Biochemist: How does a nanobody grip a site that mixes greasy side chains with glycine-rich loops and strand backbone? The target is a Tir chaperone (CesT) family protein from Comamonadaceae.

Target: MRQLEQVLAEFGRDIGLQGLEPGASGDVQLRLASGALLGASMQGEEVVLHYAEPVQFDTARLVFKGMQRVAQSETAADPVQIGWRQTAQGEWLVAGTRLPLERLNAREVHRLGGHLQTWLAQLR

Starting nanobody: QVQLVESGGGLVQAGGSLRLSCAASGFTVSSNYMHWYRQAPGKEREWVAAIKGGDGSTHYADSVKGRFTISRDNAKNTVYLQMNSLKPEDTAVYYCNVDVGRGGSFPTDYWGQGTQVTVSA

Numbering runs sequentially along each chain.

Structural biologist: Every structure and binding effect here comes from computation rather than experiment.

Biochemist: Round one changes the binder's Gly101 to Pro in CDR3, where glycine grazes target Ile15 and Gly16. Is the predicted effect on affinity positive, negative or null?

Structural biologist: Negative. No reliable pose emerges; proline may restrict the loop too much.

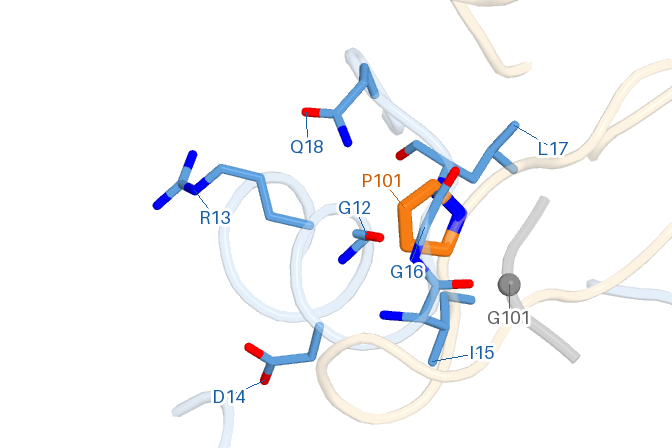
Gly101 to Pro overlaid on the parent pose near target Ile15 and Gly16, with old side chains gray, new ones orange and target residues blue. Each close-up shows one of several predicted models, with close polar atoms joined by dashes; the description keeps to bonds found in a majority of the models.

Biochemist: How does Gly101 to Tyr, at the same spot, compare with the parent sequence?

Structural biologist: Its predicted affinity falls short, again without a convincing pose. Perhaps this position needs glycine's smallness or flexibility.

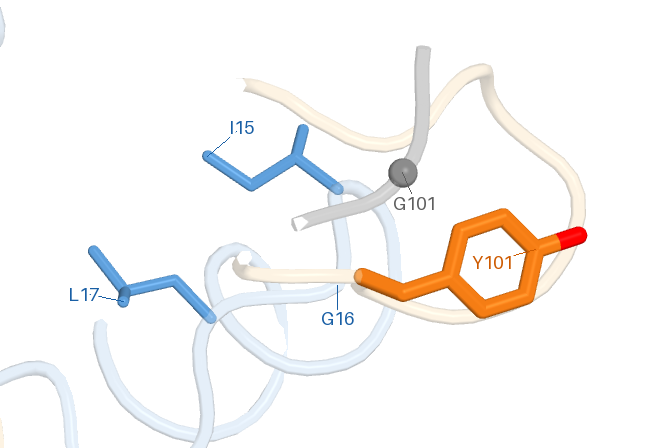
Gly101 to Tyr overlaid on the parent pose near target Ile15, Gly16 and Leu17.

Biochemist: CDR3's Pro107 shares a backbone hydrogen bond with target Ala33. Should Pro107 to Phe bind better or worse?

Structural biologist: Worse, by prediction, and its placement is uncertain. Proline may hold the backbone ready for that bond.

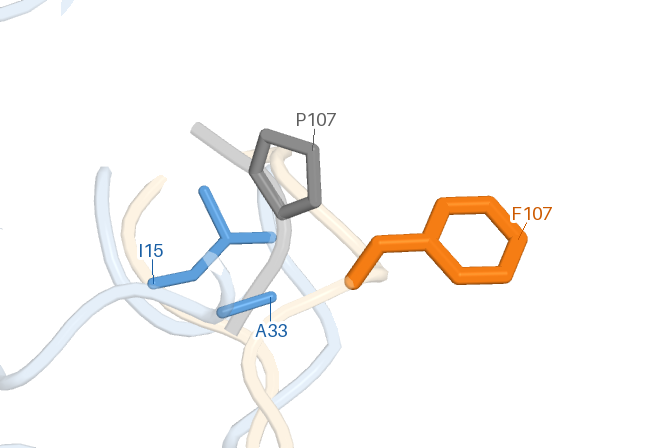
Pro107 to Phe overlaid on the parent pose near target Ile15 and Ala33.

Biochemist: Next come Gly101 to Leu and Tyr110 to Gly together. CDR3's Tyr110 lies against target Leu30 and Arg31, hydrogen-bonding to the latter's backbone. What is the computed effect?

Structural biologist: Negative, with no dependable pose. Either mutation could be responsible.

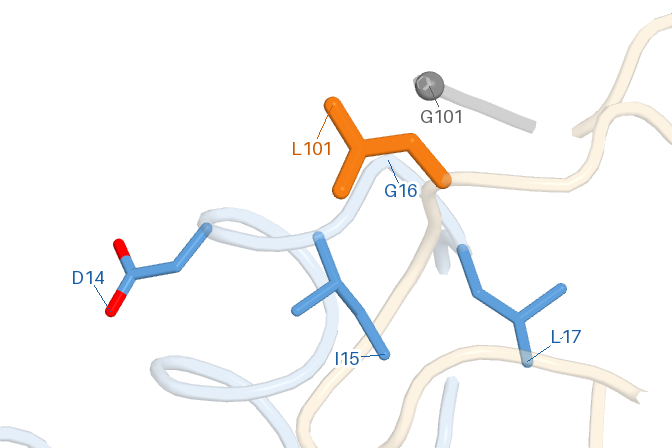
Gly101 to Leu overlaid on the parent pose near target Ile15, Gly16 and Leu17.

Biochemist: In CDR1, Phe27 rests on target Leu17. How does Phe27 to Met compare?

Structural biologist: It trails the parent sequence in predicted affinity and finds no clear pose. A rigid ring may cover that leucine better than a flexible chain.

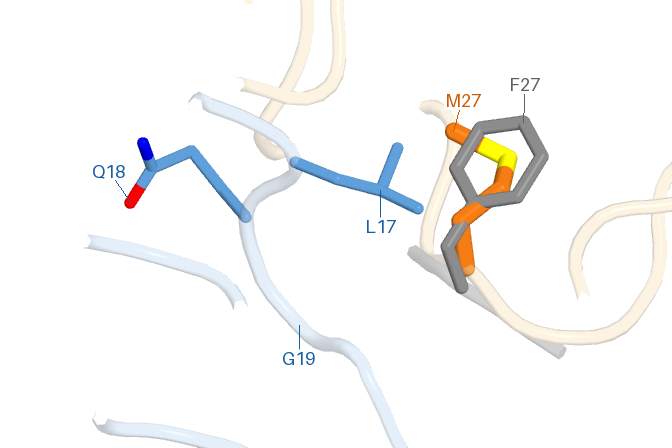
Phe27 to Met overlaid on the parent pose near target Leu17, Gln18 and Gly19.

Biochemist: CDR1's Gly26 bonds backbone to backbone with target Glu21, and CDR3's Asp109 touches target Ala33. Would Gly26 to Asn with Asp109 to Ser bind better or worse?

Structural biologist: Modelled binding drops. Without a trustworthy pose or separate variants, I can't assign the cause.

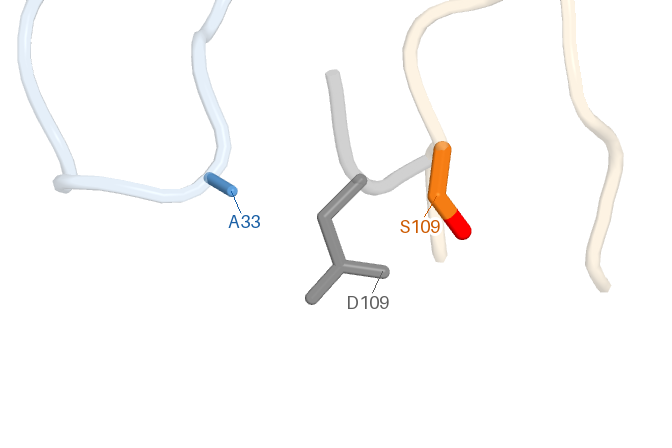
Asp109 to Ser overlaid on the parent pose near target Ala33.

Biochemist: CDR3's Phe106 nestles among target Phe11, Leu32, Leu38, His110 and Gly113. Which way does Phe106 to Leu move predicted affinity?

Structural biologist: Down, and the pose is unresolved. Leucine may fit this hydrophobic pocket less well in this loop.

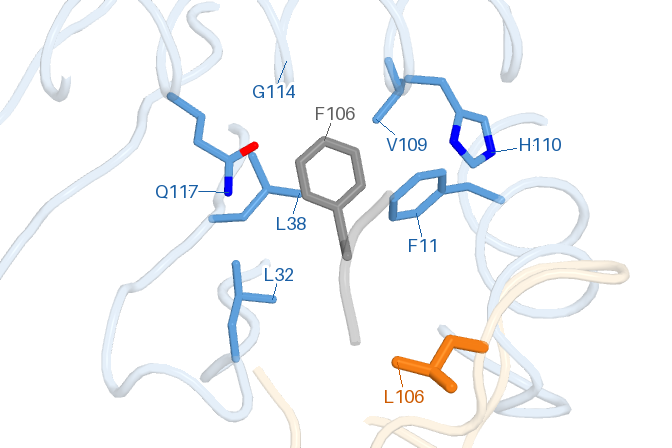
Phe106 to Leu overlaid on the parent pose near target Phe11, Leu32 and Leu38.

Biochemist: And Phe106 to Val, in the same pocket, against the parent sequence?

Structural biologist: It is predicted to fall short, also without a credible pose. Valine may leave too much space unfilled.

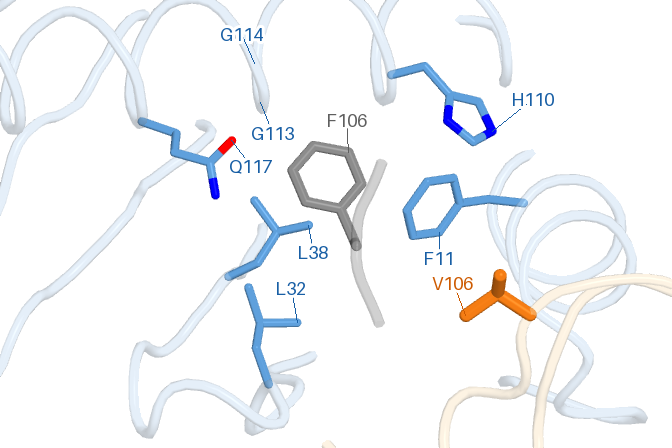
Phe106 to Val overlaid on the parent pose near target Phe11, Leu32 and Leu38.

Biochemist: Would Tyr110 to Lys, replacing the ring against target Leu30 and Arg31, be expected to bind better or worse?

Structural biologist: Worse, with no settled pose. A positive charge plausibly suits neither the leucine nor the arginine.

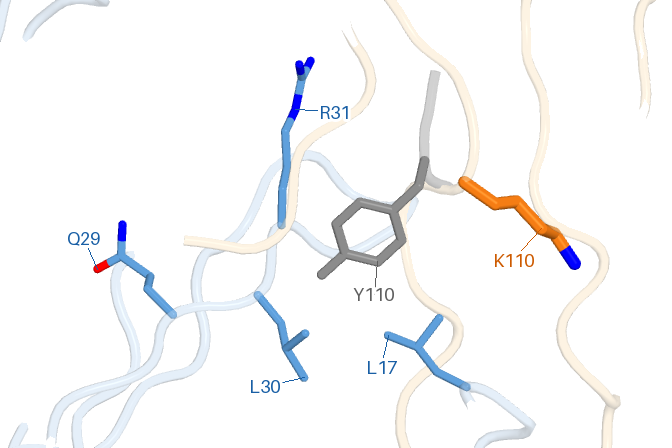
Tyr110 to Lys near target Leu17, Leu30 and Arg31.

Biochemist: CDR3's Thr108 only brushes target Ile15, Arg31, Leu32 and Ala33. What is the predicted effect of Thr108 to Leu?

Structural biologist: Strongly positive, so this becomes the parent sequence. Leu108 presses against target Ile15 and Leu17, and binder Ser105 gains a backbone hydrogen bond to target Gln117. The longer, nonpolar side chain probably buries greasy surface that threonine leaves uncovered.

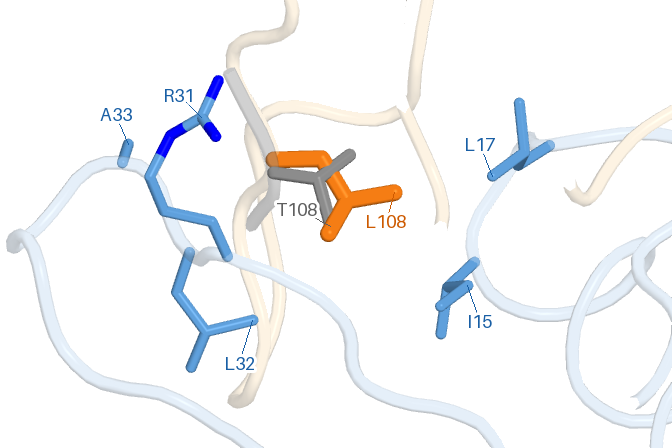
Thr108 to Leu near target Ile15, Leu17 and Leu32.

Biochemist: CDR1's Thr28 makes a backbone hydrogen bond with target Gln18. How does Thr28 to His compare?

Structural biologist: It closely matches the parent sequence in predicted affinity and isn't kept. Histidine touches target Gly19 and hydrogen-bonds to Glu21, while binder Gly101 gains a backbone bond with target Gly16. These may merely offset the lost Gln18 bond.

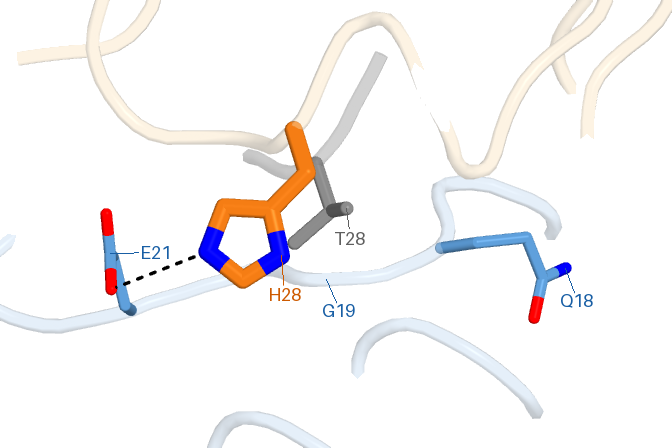
Thr28 to His near target Gln18, Gly19 and Glu21.

Biochemist: CDR3's Val98 sits against target Leu17. Should Val98 to Phe bind better or worse?

Structural biologist: Far worse, by prediction. The ring still meets Leu17, and binder Leu108 and Asp109 gain contacts with target Leu30 and Arg31, respectively. But the bonds from binder Thr28 to target Gln18 and from binder Ser105 to target Gln117 disappear. The extra bulk probably shifts the interface.

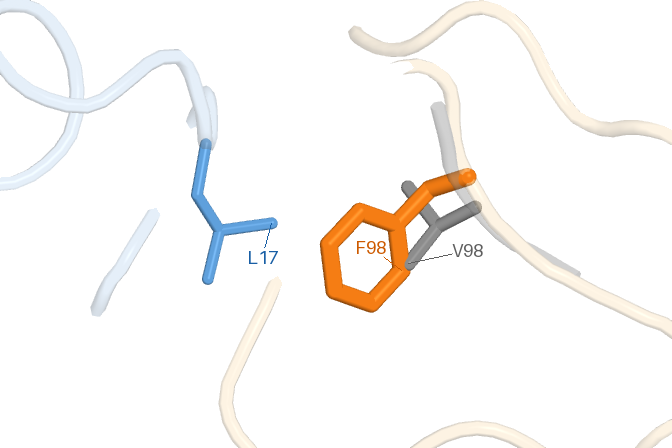
Val98 to Phe beside target Leu17.

Biochemist: Back at Gly26, with its backbone bond to target Glu21, what is the computed effect of Gly26 to Gln?

Structural biologist: Positive, and it joins the parent sequence. Gln26 keeps that bond, adds hydrogen bonds to the backbone of target Glu21 and Asp27, and lies against Gly23. Its amide seems long enough to reach exposed backbone. The earlier, shorter asparagine came with another mutation, so it is no clean comparison.

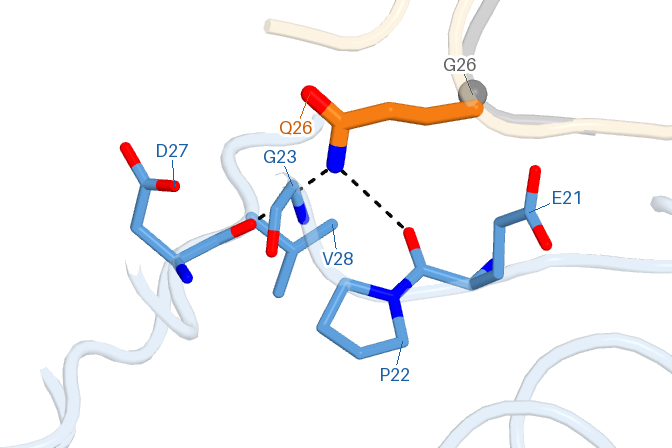
Gly26 to Gln near target Glu21, Gly23 and Asp27.

Biochemist: Now Tyr33 to Ser with Tyr110 to Leu. CDR1's Tyr33 has no lasting target contact, while Tyr110 still meets target Leu30 and Arg31. How does the pair compare?

Structural biologist: It outperforms the parent sequence in predicted affinity, and both mutations carry forward. Ser33 makes no steady contact either. Leu110 gives up tyrosine's contacts for target Leu17, binder Leu108 reaches target Leu30, and Asp109 gains a backbone bond and salt bridge with target Arg31. Binder Gly101 loses a backbone bond with target Ile15, and Phe106 loses touch with target His110. Tighter hydrophobic packing and charge pairing may explain the gain, but neither mutation can be credited alone.

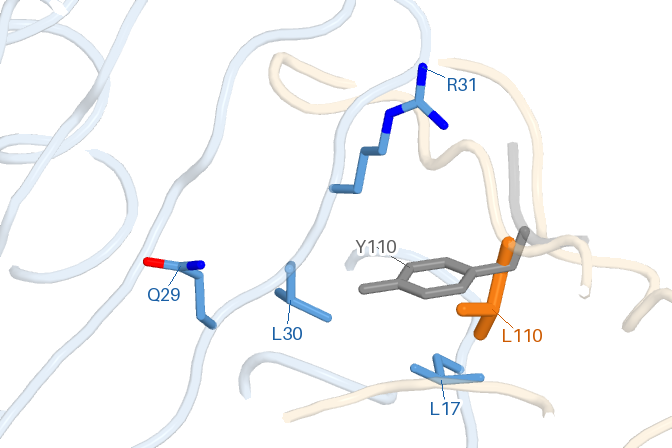
Tyr110 to Leu near target Leu17, Leu30 and Arg31.

Biochemist: Phe106 now contacts target Phe11, Leu32, Leu38 and Gly113. Should Phe106 to Ile bind better or worse?

Structural biologist: Neither; predicted binding is about the same, so phenylalanine stays. Isoleucine keeps target Phe11 and Leu32, trading Leu38 and Gly113 for Ile15, while binder Asp109 shifts its packing from target Ala33 to Arg31. A ring is evidently not essential here. Leucine and valine may differ through shape or through their earlier parent sequence.

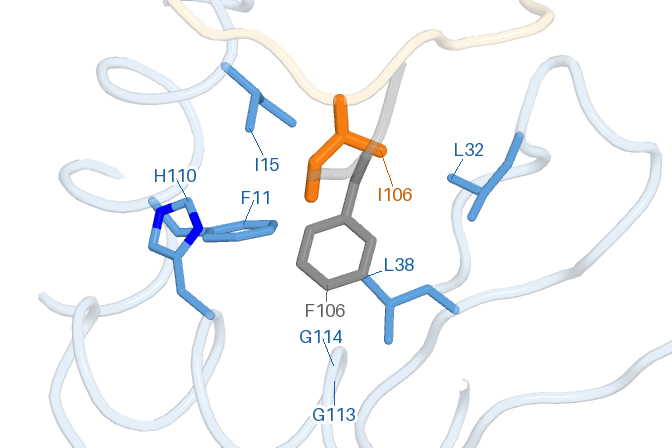
Phe106 to Ile near target Phe11, Ile15 and Leu32.

Biochemist: Which design comes out best overall?

Structural biologist: The one carrying Gly26 to Gln, Tyr33 to Ser, Thr108 to Leu and Tyr110 to Leu. It has a confidently modelled interface and is predicted to bind far better than the start.

Final nanobody: QVQLVESGGGLVQAGGSLRLSCAASQFTVSSNSMHWYRQAPGKEREWVAAIKGGDGSTHYADSVKGRFTISRDNAKNTVYLQMNSLKPEDTAVYYCNVDVGRGGSFPLDLWGQGTQVTVSA

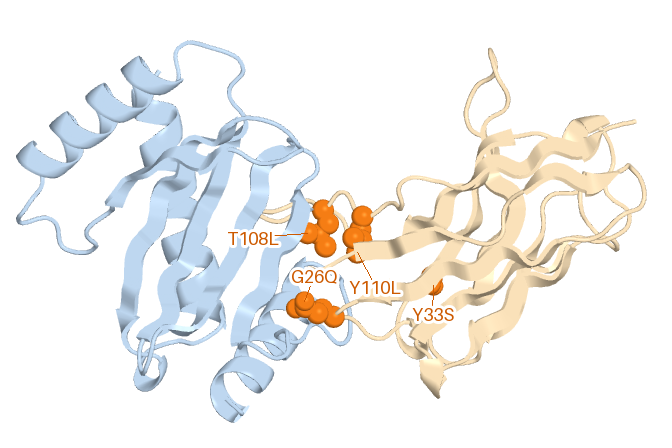
The final complex, target pale blue and binder pale orange, with side chains that differ from the start as orange spheres.

Biochemist: So what does this target want?

Structural biologist: The predictions favor hydrophobic cover for target Leu17, supplied by binder Phe27, Val98, Val100, Leu108 and Leu110, with Leu108 also reaching target Ile15 and Leu30. Binder position 106 needs a well-fitting hydrophobe, phenylalanine or, in the improved design, isoleucine. Around that core, binder Gln26 bonds to target backbone, Pro107 bonds with target Ala33, and Asp109 pairs with target Arg31. In the binder, the predictions argue against replacing Gly101, phenylalanine at 98 or 107, methionine at 27, lysine at 110 and, at least in the starting loop, leucine or valine at 106.